A tryptophan on a β-strand, with helices and loops nearby, marked the site in this study. It belonged to the target, a VRR-NUC domain-containing protein from Caudoviricetes, and the binder was a nanobody of 113 residues. Every structure and binding effect described here was inferred by computation, and none was observed in an experiment.

The target sequence was: MLEASIEKYLIGVVKKYQGISLKLVPFGLKGIPDRLIVLPGPRIIFCELKRPEGGRYSPHQIEWRRRLTALGCEWAGVKTKAEVDALIGGTPNEQ

The starting nanobody was: QVQLVESGGGLVQPGRSLRLSCAASGYDIAFDALAWYRQAPGKQRELVASIFTTGYTSYADSVKGRFTISRDNGKNTVYLQMNSLKPEDTAVYYCNVGFGDYWGQGTQVTVSS

Predicted starting complex, target first:
Amino acid sequence: MLEASIEKYLIGVVKKYQGISLKLVPFGLKGIPDRLIVLPGPRIIFCELKRPEGGRYSPHQIEWRRRLTALGCEWAGVKTKAEVDALIGGTPNEQ
Amino acid sequence: QVQLVESGGGLVQPGRSLRLSCAASGYDIAFDALAWYRQAPGKQRELVASIFTTGYTSYADSVKGRFTISRDNGKNTVYLQMNSLKPEDTAVYYCNVGFGDYWGQGTQVTVSS
Repeated sequence: MLEASIEKYLIGVVKKYQGISLKLVPFGLKGIPDRLIVLPGPRIIFCELKRPEGGRYSPHQIEWRRRLTALGCEWAGVKTKAEVDALIGGTPNEQ
Repeated sequence: QVQLVESGGGLVQPGRSLRLSCAASGYDIAFDALAWYRQAPGKQRELVASIFTTGYTSYADSVKGRFTISRDNGKNTVYLQMNSLKPEDTAVYYCNVGFGDYWGQGTQVTVSS
């Protein structure tokens, strides 16, 4: 499954949940996540698309994950439609 | 070195419960999404449950309402509470740490009368 196919699927699922998917195009920064996802709730996710064959994350991507999660932001990587569905369709832990 | 060790599997009768644990070492699970997958003989591995760093959860339709994923970051452990087990739940269950794509060795769950 190609990365572009998963990106198109992600954008569609985000729209289904009445969210916004923004392409992040950093100037001079390496490894920043591919997309910013905003869902009702609000829920904000820094989303990285990865290849289905399990390509390794770069050192810059690893560093961005650590920094964002330490600040309390949600970071997630997805490579399959099932993972996209799980991420976007997730619900808060009730109780 | 990252190591994930699943436990809690076994042979049980339909309708009973099991609680799976996955203890992580060499990796801080607080900063990643965690998942349980399962693979039955002759079938592809399937995503069963996910828990995200913000506490959001997701479940496969076949287990929704019966299974609960949870985490204890202080113990560096993720759990899967499996209630109302059915023969169709028979599989090897794997925990997964998504960012580094780390997997455990699996624990067998067999549901049989």

Numbering ran sequentially along each chain, with no antibody scheme. At the start, the binder's CDR3 loop lay against that tryptophan, Trp75, while CDR2 met the target's C-terminal end and CDR1 reached Arg65 and Thr69. Each mutant was built on the best design so far.

The first mutant changed binder Thr54 to Ile, Ser58 to Leu and Phe99 to Trp. Thr54 had hydrogen-bonded to target Glu74 and Ser58 to the Ala86 backbone, while Phe99 lay against Tyr57, Ile62, Arg65 and Trp75. Against the start, predicted binding was far worse. No reliable pose emerged, perhaps because two hydroxyls were lost as bulk was added.

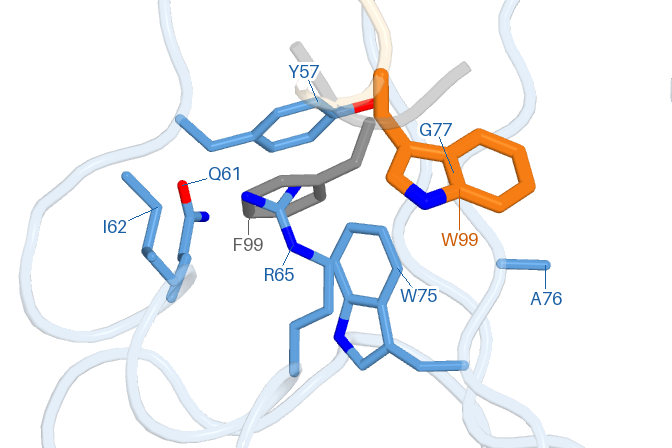
Phe99 to Trp near target Tyr57, Ile62, Arg65 and Trp75, with the old side chain gray, the new one orange and target residues blue. Only one of the repeated predictions is pictured each time, with dashes for its possible hydrogen bonds; a bond that most other predictions lack is treated as absent in the text.

Next came Gly55 to Asp, at a CDR2 residue hydrogen-bonded to target Asn93, backbone to backbone. Predicted engagement of the target stayed about the same, and the mutation was not kept. The bond survived, presumably because it needed no side chain.

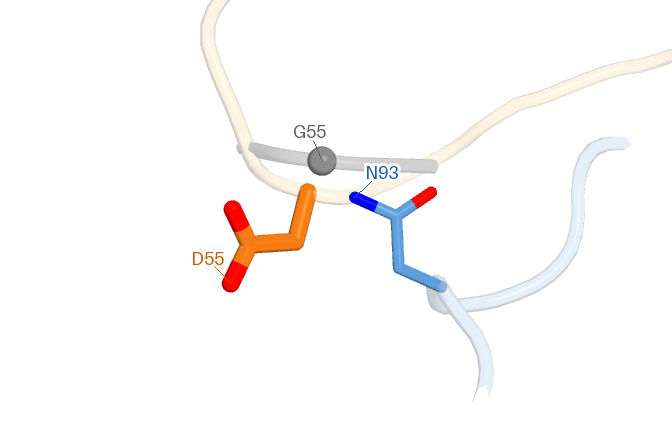
Gly55 to Asp beside target Asn93.

Another mutant combined Phe52 to Tyr, Tyr56 to Leu and Ser58 to Leu. Besides Ser58's bond to target Ala86, this concerned Phe52's contact with Ala86 and Leu87, and Tyr56's with Arg43, Gly90, Thr91 and Pro92. With these in place, modelled binding fell steeply. The complex was left uncertain, and no single mutation could be blamed.

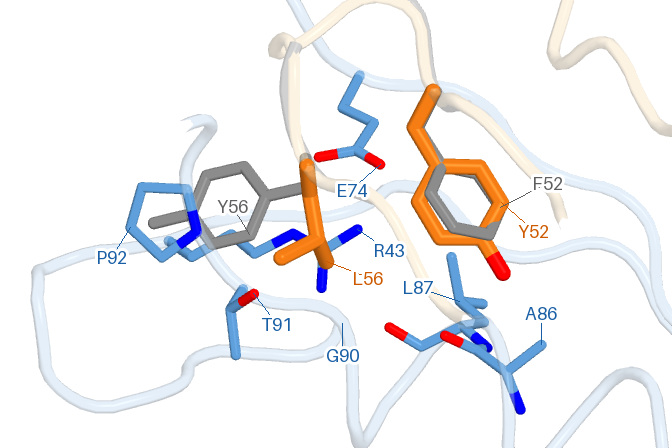
Tyr56 to Leu and Phe52 to Tyr near target Arg43, Ala86, Leu87 and Pro92.

Those two rings also changed in a mutant with Phe52 to Ile, Gly55 to Asp and Tyr56 to Met, along the contact from target Ala86 to Asn93. Given these mutations, the model expected greatly diminished binding. It found no convincing pose. Asp55 had been tolerated alone, so the missing rings were the likelier cause.

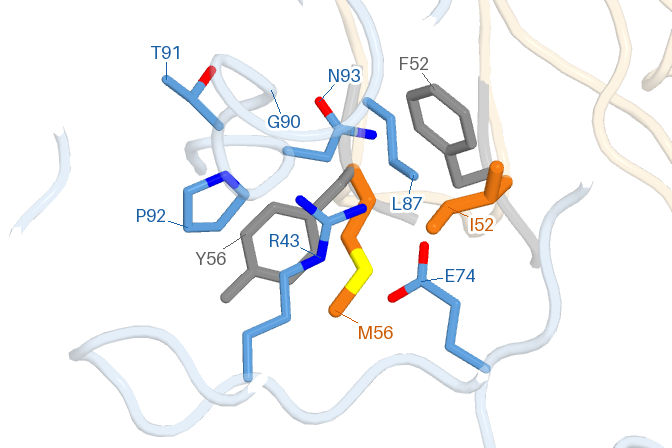
Tyr56 to Met and Phe52 to Ile near target Arg43, Leu87 and Pro92.

Gly55 to Glu revisited the backbone partner of target Asn93. Compared with the start, the prediction was worse. The pose became unreliable, and the contacts did not explain why glutamate fared differently from the shorter aspartate.

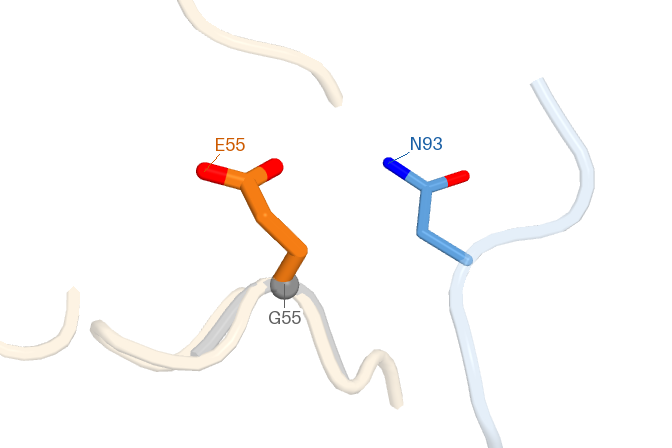
Gly55 to Glu beside target Asn93.

Phe99 to Glu replaced the ring lying against target Tyr57, Ile62, Arg65 and Trp75. Predicted engagement waned sharply, with no dependable pose. A carboxylate probably suited this largely nonpolar patch poorly, even with an arginine nearby.

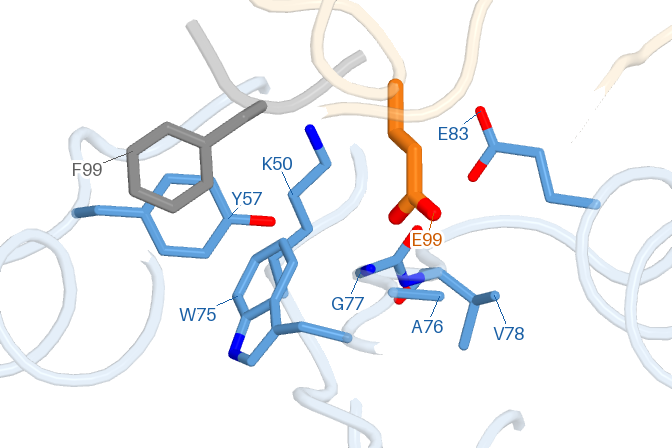
Phe99 to Glu near target Lys50, Tyr57 and Trp75.

Thr54 to Ile, Gly55 to Tyr and Phe99 to Leu together altered the partners of target Glu74, Asn93 and the Trp75 patch. With all three in place, computed binding dropped heavily. The nanobody could not be placed reliably. Isoleucine lacked a hydroxyl for Glu74, but either other mutation could have contributed.

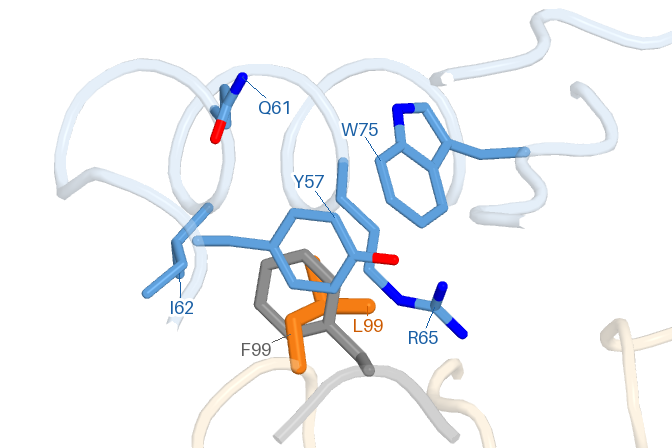
Phe99 to Leu near target Tyr57, Ile62, Arg65 and Trp75.

Then came Asp32 to Gln, Thr53 to His and Tyr56 to Thr. Asp32 had only grazed target Arg65, and Thr53 had brushed Cys73 and Glu74, whereas Tyr56 lay across Arg43 and Gly90 to Pro92. The model expected much weaker binding and offered no trustworthy pose. Losing the tyrosine's broad contact was a plausible, though not isolated, cause.

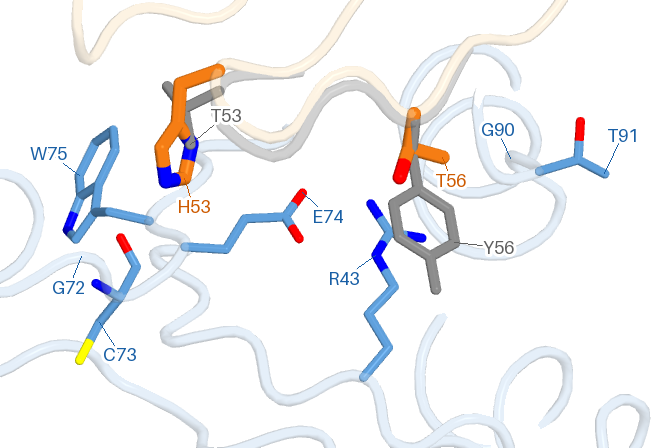
Tyr56 to Thr and Thr53 to His near target Arg43, Cys73, Glu74 and Thr91.

Phe52 to Leu changed only the residue resting on target Ala86 and Leu87. Relative to the start, predicted binding was far worse, without a settled pose. Leucine was still hydrophobic, so this helical surface seemed to need the phenyl ring's particular size and shape.

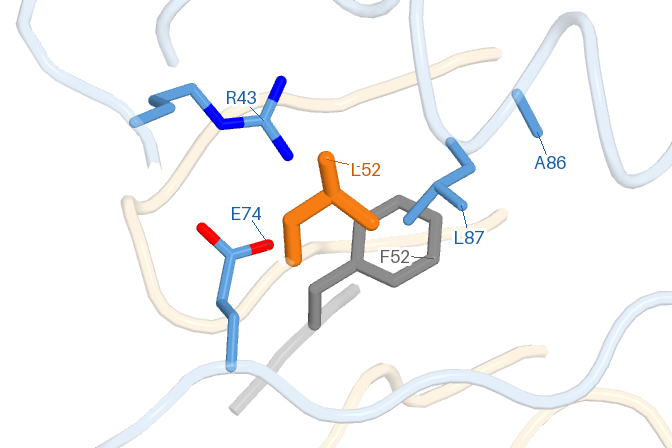
Phe52 to Leu near target Ala86 and Leu87.

Tyr56 to Lys changed only the residue covering target Arg43, Gly90, Thr91 and Pro92. Modelled engagement weakened greatly, and no credible pose remained. A flexible chain probably could not replace a flat ring against this loop, and its positive charge may have repelled Arg43.

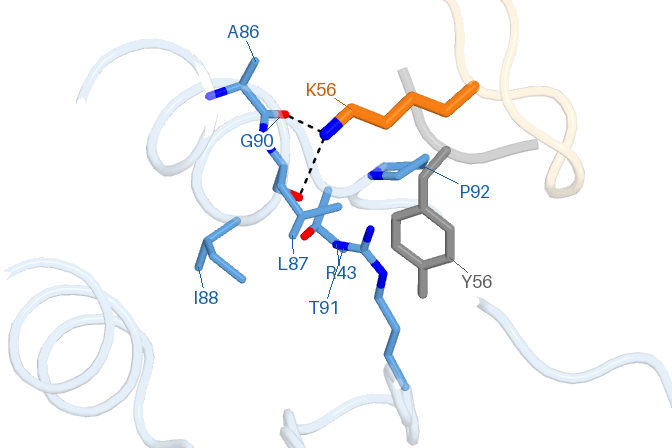
Tyr56 to Lys near target Arg43, Gly90, Thr91 and Pro92.

Tyr56 to Trp, at that same loop contact, came with Tyr27 to Met and Asp32 to Lys, both at residues that just brushed target Arg65. With this trio in place, predicted binding fell a long way. The pose was again uncertain. The larger ring may have fitted badly, or Lys32 may have repelled Arg65.

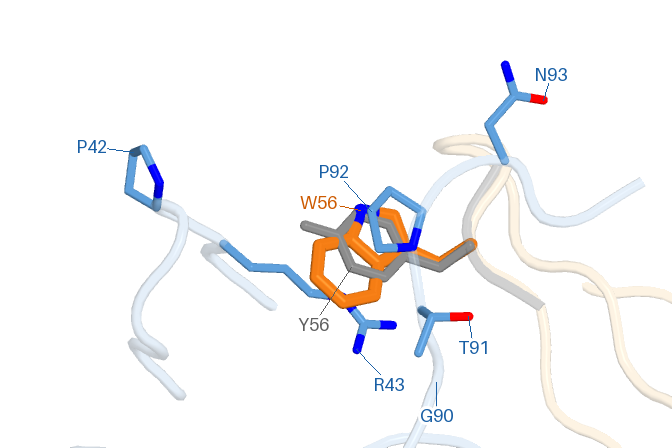
Tyr56 to Trp near target Arg43, Gly90, Thr91 and Pro92.

Gly98 to Asn added a side chain in CDR3, where the backbone hydrogen-bonded to target Lys50. Given this mutation, the model expected greatly improved binding, and the mutant became the best design so far. The Lys50 bond remained, while binder Asp32 gained a salt bridge with Arg65. Binder Phe31 moved from Arg65 and Thr69 to Arg66, and Phe99 shifted from Tyr57 toward Val78. Asparagine, less flexible than glycine, may have steadied the loop and so reseated its neighbours.

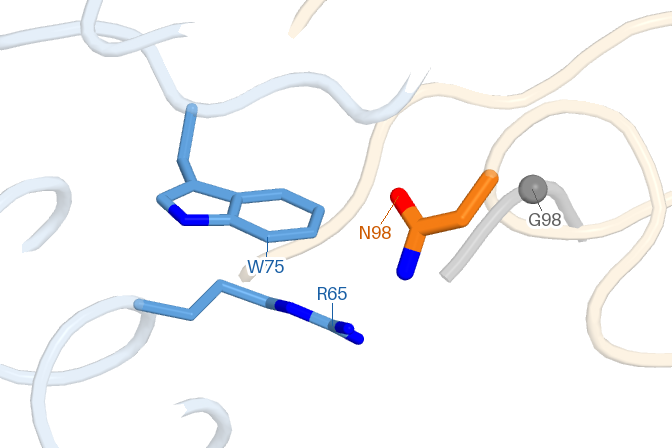
Gly98 to Asn near target Arg65 and Trp75.

On that background came Tyr27 to Arg, Thr53 to Lys and Phe99 to Trp. Tyr27 now hydrogen-bonded to target Arg65, and Thr53 skimmed Thr69, Cys73 and Glu74. Phe99 lay against Val78 and Glu83, its backbone bonded to Lys50 and Lys79. Against the best design so far, the prediction was far worse. No firm pose emerged, and repulsion between Arg27 and Arg65 was only one possible reason.

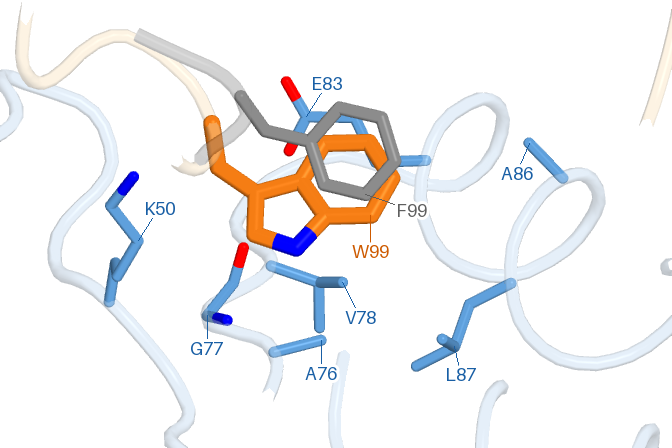
Phe99 to Trp near target Lys50, Val78 and Glu83.

Phe31 to Ala, Thr53 to Ser and Thr54 to Ser trimmed three side chains. Phe31 had rested on target Arg66, Thr53 had lightly touched the Glu74 region, and Thr54 had bonded to and leaned on Glu74. Predicted engagement intensified, and all three were carried forward. Ala31 met Thr69, Ser53 grazed Glu74 and Ser54 kept its hydrogen bond, although binder Ser58 lost its bond to Ala86. Smaller side chains may have eased the fit, but none could be credited individually.

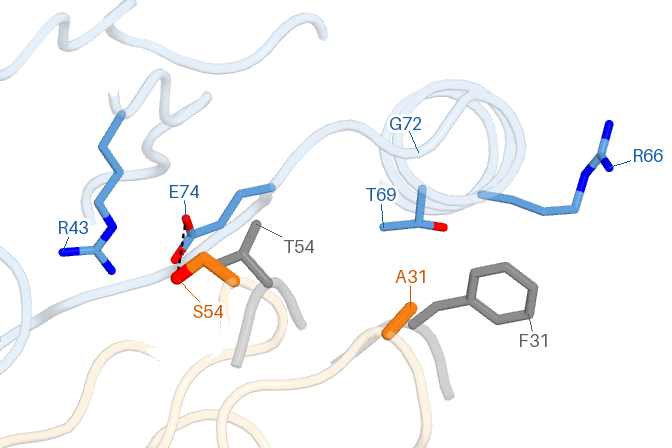
Thr54 to Ser and Phe31 to Ala near target Arg66, Thr69 and Glu74.

Ala31 to Phe and Asn98 to Gly were then paired with Ala33 to Thr. Ala31 had touched target Thr69, and Ala33 had no lasting contact. Asn98 had bonded to Lys50 through its backbone, and also bonded to and rested on Arg65. With these mutations in place, modelled binding fell, so they were dropped. The pose shifted: Phe31 touched Thr69, Thr33 brushed Ala76 and Gly98 held no stable contact. Losing Asn98 was a likely contributor, given its earlier effect alone.

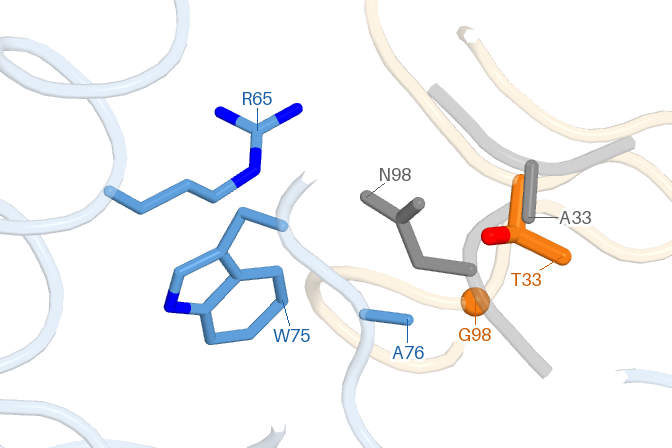
Asn98 to Gly and Ala33 to Thr near target Arg65, Trp75 and Ala76.

Phe99 to Val shrank the residue lying on target Val78 and Glu83 and backbone-bonded to Lys50 and Lys79. The model expected diminished binding, so Phe99 stayed. Valine settled against Tyr57, Ile62, Arg65 and Trp75. Binder Asn98 traded its Lys50 bond for one to the Gly77 backbone, and Asp101 switched its salt bridge from Lys50 to Lys79. Valine probably filled the patch less well than a phenyl ring could.

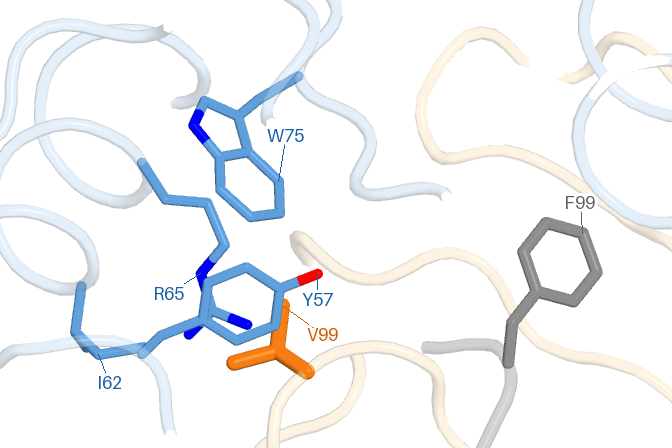
Phe99 to Val near target Tyr57, Ile62, Arg65 and Trp75.

Asp28 to Thr and Ala33 to Pro, at residues without lasting contacts, came with Gly100 to Gln, where glycine had skimmed target Lys50 and Lys79. Compared with the best design so far, predicted binding was better, and all three were kept. Pro33 rested on Ala76, Gln100 brushed Tyr57 and Ile62, and Thr28 stayed clear. Binder Tyr27 bonded to Arg65, Asn98 engaged Gly77, and Phe99 returned to the Trp75 patch. Added packing and stiffer loops may have helped, though the mutations were not separated.

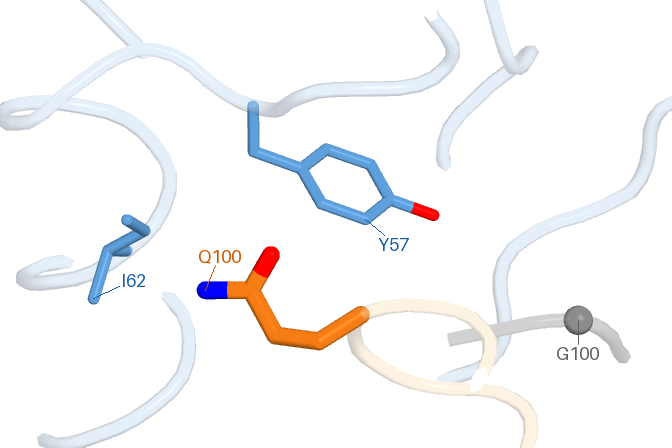
Gly100 to Gln near target Tyr57 and Ile62.

That mutant was the best overall, with a confidently modelled interface and predicted binding far better than the start. It carried Asp28 to Thr, Phe31 to Ala, Ala33 to Pro, Thr53 to Ser, Thr54 to Ser, Gly98 to Asn and Gly100 to Gln.

Its sequence was: QVQLVESGGGLVQPGRSLRLSCAASGYTIAADPLAWYRQAPGKQRELVASIFSSGYTSYADSVKGRFTISRDNGKNTVYLQMNSLKPEDTAVYYCNVNFQDYWGQGTQVTVSS

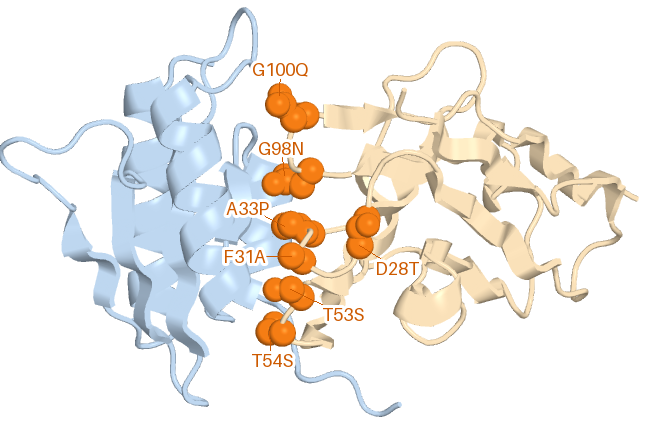
The whole final complex, with the target pale blue, the binder pale orange and side chains that differ from the start as orange spheres.

For this target, the predictions favored three aromatic anchors on the binder: Phe52 on Ala86 and Leu87, Tyr56 across Arg43 and the Gly90 to Pro92 loop, and Phe99 in the Trp75 patch. Asn98, beside Lys50 and Gly77, gave the clearest single gain. Around these, they favored a small hydroxyl-bearing residue at 54 for Glu74, backbone bonds from Gly55 and Thr57 to Asn93 and Thr91, Tyr27 and Asp32 facing Arg65, and Asp101 paired with Lys79. Ala31 and Pro33 suited the compact nonpolar contacts at Thr69 and Ala76, though each arrived with other mutations.

The predictions argued against aliphatic or charged replacements for the three rings, against glutamate at 55 and, less certainly, against larger rings at the anchors or positive charges facing target Arg65.